# A nanobody on the helical face of arsenate reductase

The surface covered by this nanobody lay mainly across two helices of an arsenate reductase from Bacteroidota, one near each end of the chain. Alanines and aromatic side chains formed a nonpolar patch there, bordered by charged residues and the exposed backbone of a loop. All structures and binding outcomes described here were computed, not measured.

Target sequence: MKVYGITNCNTVKKALDWFKANHVAYEFHDFKKSGISESKLAEWSKKAGYEKLMNKQGLTWKGLEPAVKESITNEKAAFNLLQEKTSIIKRPVIEDGDFLFFGFDEAVYAKHFAKG

Starting nanobody: QVQLQESGGGLVQPGGSLRLSCAASGFTVKDAFMSWVRQAPGEGREWVSSITANGGTTFYADSVKGRFTIARDNVKNTLYLLMDSLKSDDTAVYYCARRDSGSPDNRKMYWGQGTQVTVSS

Backbone model:
């Protein structure tokens, strides 16, 4: 299982602490250290749509110039922005085979990991 | 060796109650993330309930919330599923399950043999 995020995010910390406490093995991908590939963003967008990848409630999005925000009208524009400013990506991203989930939800995690 | 053995299933009328037991050996139930999963004939496995390691936070599928209670007895090293207000849709084989913490891919699970619950008038 892969977990994508930023270590200084409270929601990411909650998820990682839950996985450790419940003995769920994971590989962590730090957006600040490694960025994110266009191919991975495309894979997530195919499952969820590119708009669901973006945290429009965070300071990085809110600090963008209005013209930049208005330019995000398609998948390619979104991917260019997300690769440049990975802090806009919703986090954590939980990827486990075909399972893809954005954020922390103990009940969703419990359901997924109960069946293997 | 981790082993799980379910018991307490049977035939019950709608509205009835059952208590399922899962006797565990080879590990301590309080230290494990444990679950109940059920499988009706011709269907895939359906998650029913989980209890987290240590803190014992409990989770339930919407289909059983308010009717079923997951619990553990750390003295007897046993997991329970208390089922009330049983419905025909609850008819299934019930399994207790534990994750294999040594598995690198998180996909290996320990399962019991299951116990049949049949809800029929």
């Amino acid at each position: 299982m892969k977990v994508y995020g930023i270590t200084n995010c409270n929601t990411v910390k909650k998820a990682l602490d839950w996985f450790k406490a419940n003995h769920v093995a994971y590989e962590f991908h730090d957006f600040k250290k490694s960025g994110i590939s266009e191919s991975k963003l495309a894979e997530w967008s195919k499952k969820a749509g590119y708009e669901k990848l973006m945290n429009k409630q965070g300071l990085t999005w809110k600090g963008l110039e209005p013209a930049v925000k208005e330019s995000i009208t398609n998948e390619k524009a979104a991917f260019n922005l997300l690769q440049e400013k990975t802090s806009i990506i919703k986090r954590p991203v939980i990827e486990d085979g075909d399972f893809l989930f954005f954020g922390f939800d103990e009940a969703v995690y419990a359901k997924h990991f109960a069946k293997g | 060796q981790v082993q799980l053995q379910e018991s307490g299933g049977g035939l019950v009328q709608p509205g009835g109650s059952l208590r399922l037991s899962c006797a565990a050996s080879g590990f301590t139930v309080k230290d494990a993330f444990m679950s109940w999963v059920r499988q009706a004939p011709g269907e895939g496995r359906e998650w029913v309930s989980s209890i987290t390691a240590n803190g014992g936070t409990t989770f339930y599928a919407d289909s059983v919330k308010g009717r079923f209670t997951i619990a553990r007895d750390n003295v007897k090293n046993t997991l329970y599923l208390l089922m009330d207000s049983l419905k025909s849709d609850d008819t299934a084989v019930y399994y207790c399950a534990r994750r294999d913490s040594g598995s690198p891919d998180n996909r290996k699970m320990y399962w019991g043999q299951g116990t049949q619950v049949t809800v029929s008038s």

Numbering runs sequentially along each chain, without an antibody scheme. At the start, binder Phe33 in CDR1 lay across both helices, while Phe59 in CDR2 and framework Trp47 rested along the C-terminal one. CDR3 reached the target loop around His23 and formed a salt bridge from its Arg107 to target Asp96.

## The patch between the helices

Trial 1 introduced F33A in CDR1, and predicted affinity fell steeply. The phenylalanine had rested against target Trp18, Asn22, Ala110, Phe113 and Ala114. With alanine, the nanobody could not be placed reliably, probably because a methyl group left most of this patch uncovered.

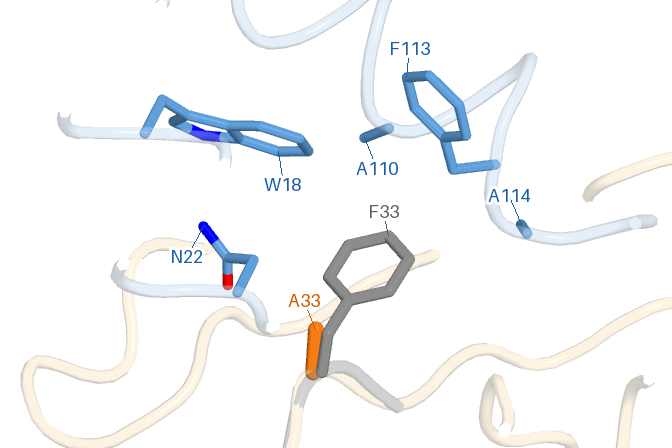
F33A is overlaid on the earlier pose, with the old side chain gray, the new one orange, and target Trp18, Asn22, Ala110, Phe113 and Ala114 blue. In every panel, a dashed line is a polar contact in that particular model; a bond that most other predictions lack is treated as absent in the text.

Trial 2, F33R+F59R, brought a large predicted loss. It removed both the CDR1 ring and the CDR2 ring that had covered target Glu106, Ala107 and Ala110, and no dependable pose emerged. Burying charge on nonpolar surface is generally costly, though the two substitutions' effects could not be separated.

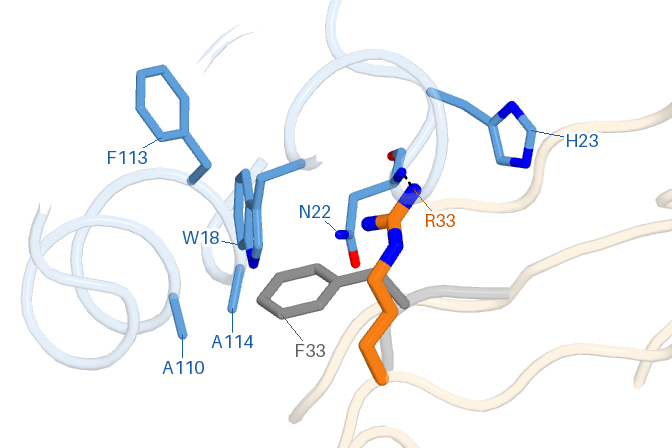
F33R is shown with target Trp18, Asn22, His23, Ala110, Phe113 and Ala114.

## CDR2 against the C-terminal helix

With S50W in trial 3, predicted affinity rose. Binder Ser50 had only grazed target Ala110 and Ala114, whereas tryptophan lay against both and against Lys111. Alanines leave room on a helix face, which the broad indole plausibly filled. Nearby, binder Ala53 and Asn54 gained packing on target Asn22 and Ala21, while binder Ser35, Arg45 and Trp47 gave up helix contacts. This variant became the running best.

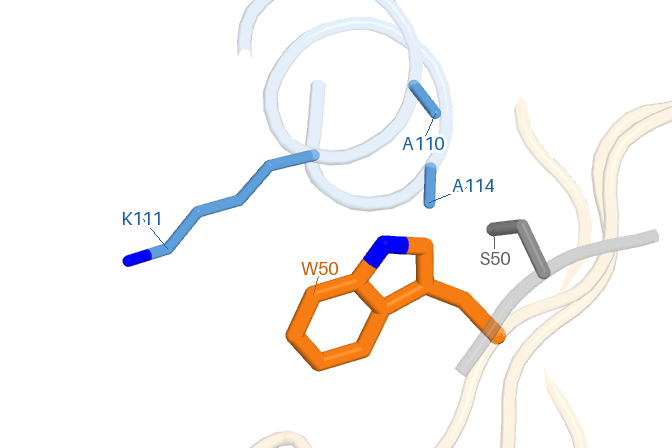
S50W is shown beside target Ala110, Lys111 and Ala114.

The predicted effect of F59W in trial 4 was negative. Phenylalanine had covered target Ala107 and Ala110, but tryptophan held no consistent contact, and binder Met109 lost target Lys115. The larger ring may have been unable to settle in the same space.

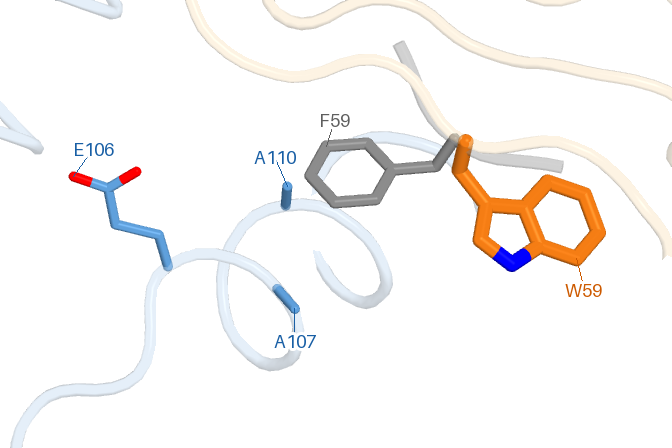
F59W appears with target Glu106, Ala107 and Ala110.

## CDR3 and the target's tail

Trial 5 tested R99Y and left predicted affinity essentially unchanged. Tyrosine kept the arginine's contacts with target Phe113 and Gly116 and also reached Val24. Binder Ser101 and Trp47 gained contacts too, while Met109 lost target Lys115. The added contacts brought no clear benefit, and Arg99 stayed.

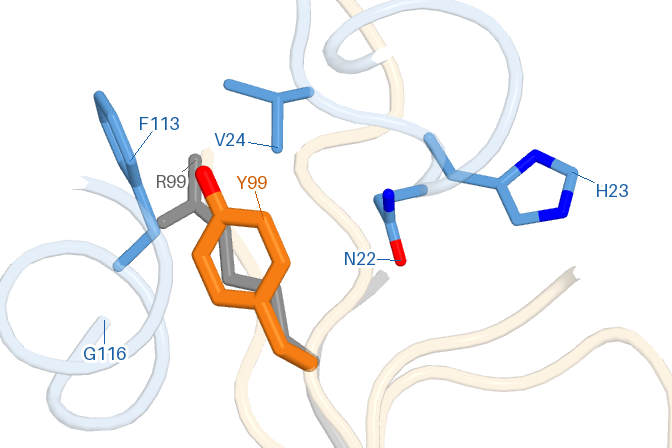
R99Y is shown near target Val24, Phe113 and Gly116, with the old binder overlaid on the new pose.

M109R, in trial 6, had a neutral predicted effect. Methionine's packing against target Lys115 and Gly116 gave way to hydrogen bonds with the backbone of Phe113 and Ala114. Arginine suits the free carbonyls at a helix end, but those bonds perhaps only repaid the lost packing. The substitution was not kept.

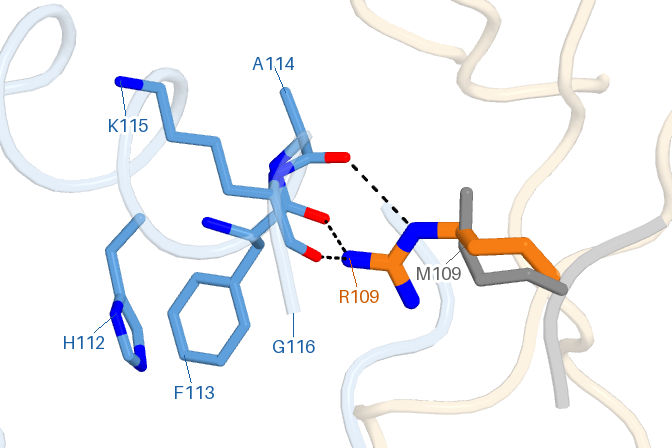
M109R is shown along target His112 to Gly116, with the old binder overlaid on the new pose.

## The helix face and the neighbouring loop

Trial 7 made F59L in CDR2, and predicted affinity fell sharply. Leucine still touched target Ala107 and Ala110 and added Lys111, but binder Trp50 lost its contact with Ala110 as binder Thr52 gained one. Together with F59W, this suggested that the site needed phenylalanine's particular size and flat shape, beyond simple hydrophobicity.

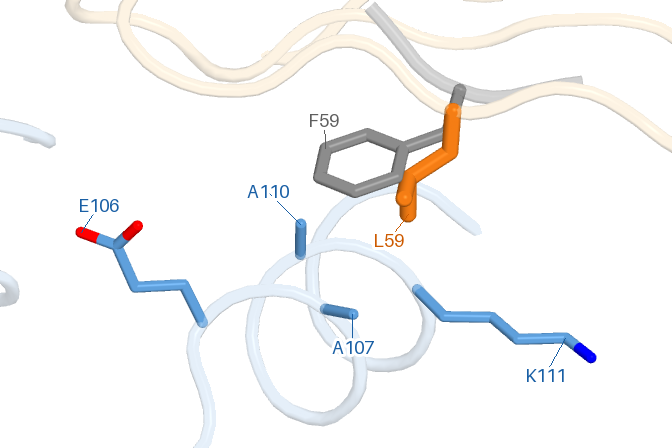
F59L is shown with target Glu106, Ala107, Ala110 and Lys111.

Predicted affinity held steady with S101F in trial 8. This CDR3 serine had only brushed the target loop from His23 to Ala25, while phenylalanine pressed against His23, Val24 and Phe113. Binder Asn54, Arg99 and Met109 each lost some packing, so the ring may have merely traded contacts. Serine was retained.

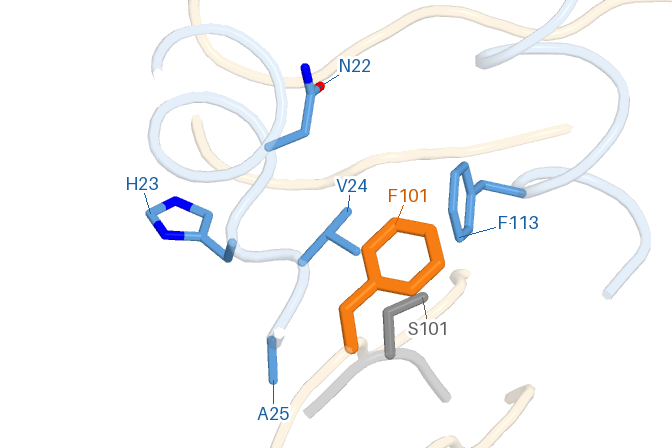
S101F appears beside target Asn22 to Ala25 and Phe113.

Trial 9, S35G in CDR1, produced a large predicted loss. The serine had made only glancing contact with target Ala114, yet glycine left the nanobody without a reliable placement. So slight a contact did not explain the result; serine may have supported the nanobody's own structure.

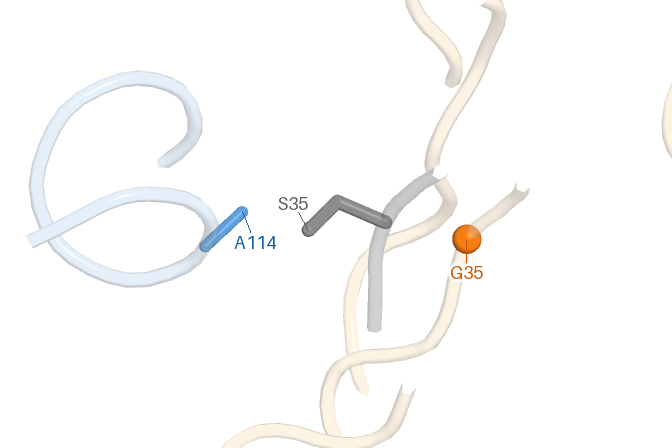
S35G is shown with target Ala114.

Trial 10 combined T57S+R99I for a predicted gain. In CDR2, Thr57 had scarcely reached target Glu106, whereas serine hydrogen-bonded to it. In CDR3, isoleucine lay against target Phe113 and Ala114, where arginine had touched Phe113 and Gly116. Binder Trp47 also gained packing on target Ala114, and Ser101 a backbone hydrogen bond with target His23. Either substitution could have been responsible, and both passed into the running best.

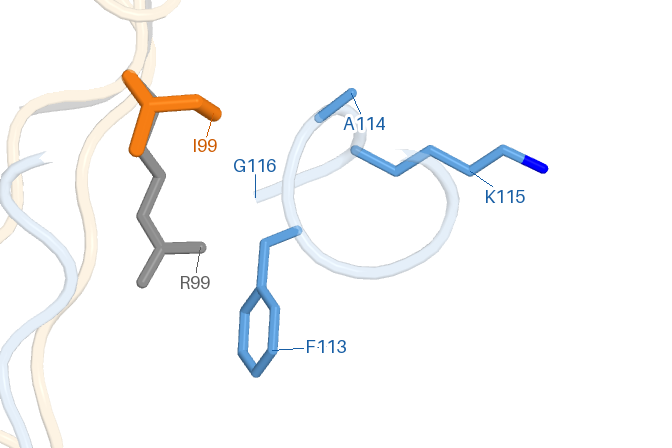
R99I is shown along target Phe113 to Gly116, with the old binder overlaid on the new pose.

## CDR1 at the centre of the interface

In trial 11, S35F had a strongly negative predicted effect. Phenylalanine packed against target Ala114, which serine had hardly reached, but binder Ile99 lost that same residue, and binder Asn54 and Arg107 lost packing as well. The ring probably crowded its neighbours. Since glycine had also fared badly, the position seemed to need a small side chain, though more than a hydrogen atom.

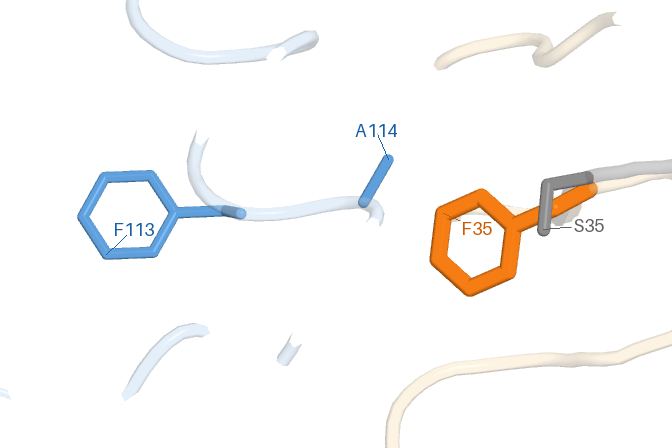
S35F appears next to target Phe113 and Ala114.

Trial 12 paired F33E+F59V, and predicted affinity fell far below that of the running best. Both rings left the helices, and no trustworthy pose remained. Glutamate would have brought a charge to the nonpolar patch, and valine less cover to target Ala107 and Ala110, but neither was tested alone.

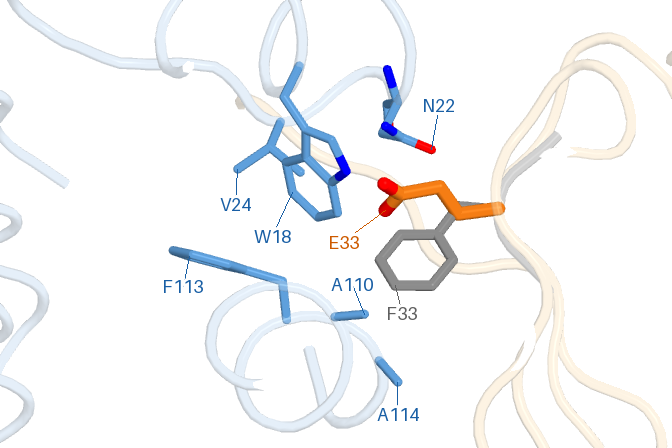
F33E is overlaid on the earlier pose, among target Trp18, Asn22, Val24, Ala110, Phe113 and Ala114.

F33V, in trial 13, caused a heavy predicted loss. Valine preserved nonpolar character, yet the complex could not be modelled with confidence. Like alanine, it was presumably too short to span from target Trp18 to Ala114 as the ring had.

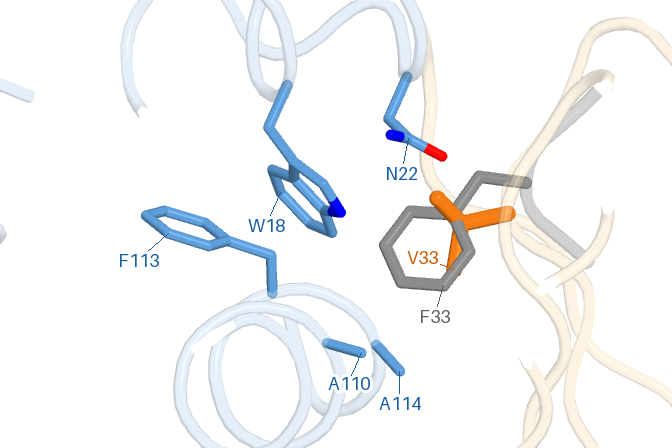
F33V is shown with target Trp18, Asn22, Ala110, Phe113 and Ala114.

## CDR2 and the acidic rim

Trial 14 introduced G55K, and the predicted effect was positive. Glycine had made no lasting contact, while lysine formed a salt bridge with target Glu106. Neighbouring binder Asn54 switched from packing on target Ala21 to hydrogen-bonding with its backbone. The charge pair likely helped because, at the rim, it could form without disturbing the nonpolar centre. Lys55 joined the running best.

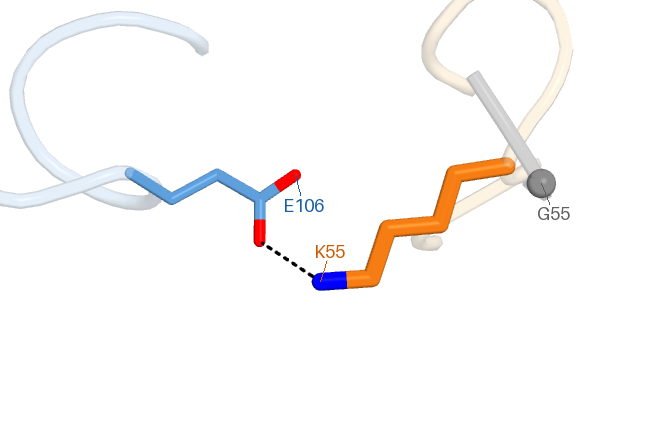
G55K is shown with target Glu106.

With W50Y+S57H in trial 15, predicted affinity fell markedly. Tyrosine touched target Ala110, Lys111 and Ala114 just as tryptophan had. Histidine kept serine's hydrogen bond to target Glu106 and added packing, but binder Lys55 lost its salt bridge there. Histidine may have displaced the lysine, or tyrosine may have covered the helix less fully; the trial could not distinguish these.

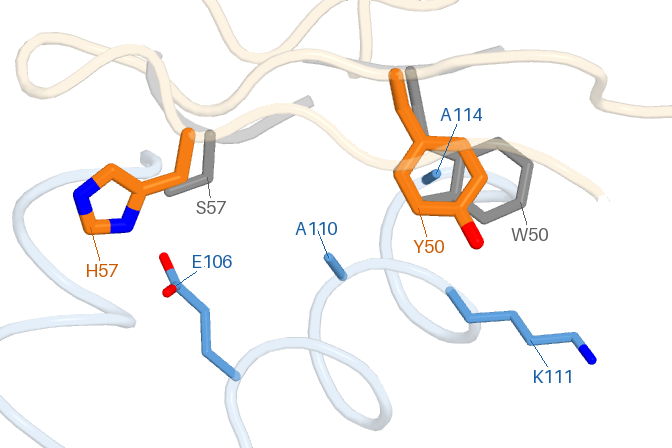
W50Y+S57H appears with target Glu106, Ala110, Lys111 and Ala114.

## The base and tip of CDR3

Trial 16, I99Q, made no appreciable difference to predicted affinity. Isoleucine's contact with target Ala114 was exchanged for a hydrogen bond to the backbone of Phe113, while binder Pro104 lost contacts with target Met1 and Tyr26. The position apparently accepted either polar or nonpolar chemistry. Isoleucine stayed.

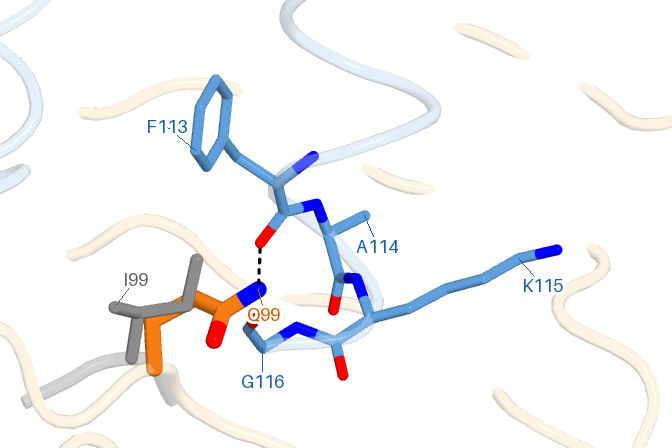
I99Q is shown along target Phe113 to Gly116.

After D105E in trial 17, predicted affinity remained about level. Aspartate had only skimmed target Met1, and the longer glutamate came close to the like charge of target Glu27. Water may have screened the repulsion at this edge. The substitution was not carried forward.

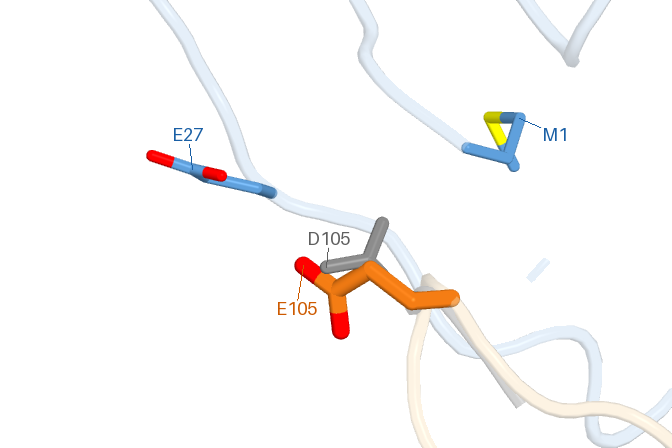
D105E appears with target Met1 and Glu27.

## The whole interface

The best design overall carried S50W+G55K+T57S+R99I. Its predicted affinity was far above that of the start, and its interface was modelled with confidence.

Final nanobody: QVQLQESGGGLVQPGGSLRLSCAASGFTVKDAFMSWVRQAPGEGREWVSWITANKGSTFYADSVKGRFTIARDNVKNTLYLLMDSLKSDDTAVYYCARIDSGSPDNRKMYWGQGTQVTVSS

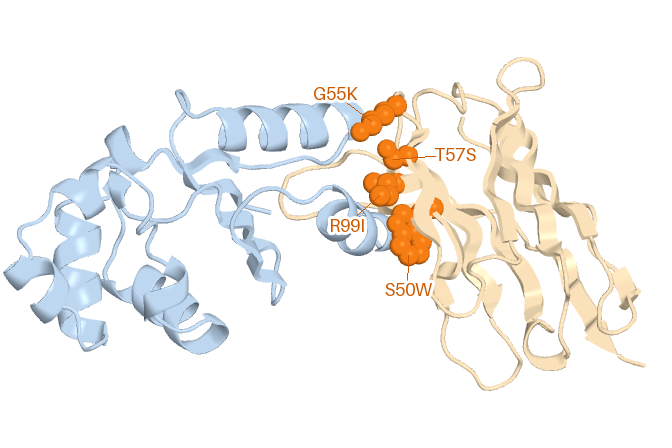
The final complex is shown with the target pale blue, the binder pale orange, and side chains that differ from the start as orange spheres.

The predictions favoured a binder that laid aromatic rings over the target's alanine-rich patch: Phe33 between the helices, Trp50 over target Ala110 and Ala114, and Phe59 over target Ala107 and Ala110. At the rim, they favoured polar partners for target Glu106, namely a positive charge at binder position 55 and possibly a small hydrogen-bond donor at 57. The CDR3 positions tested were more permissive, with 99 accepting varied chemistry and 101, 105 and 109 each tolerating the alternative tried.

The predictions weighed against shrinking or charging binder Phe33, replacing Phe59 with either a bulkier ring or an aliphatic chain, and exchanging Ser35 for glycine or a large aromatic. They also suggested caution with any added contact that came at the expense of a neighbour's packing or salt bridge.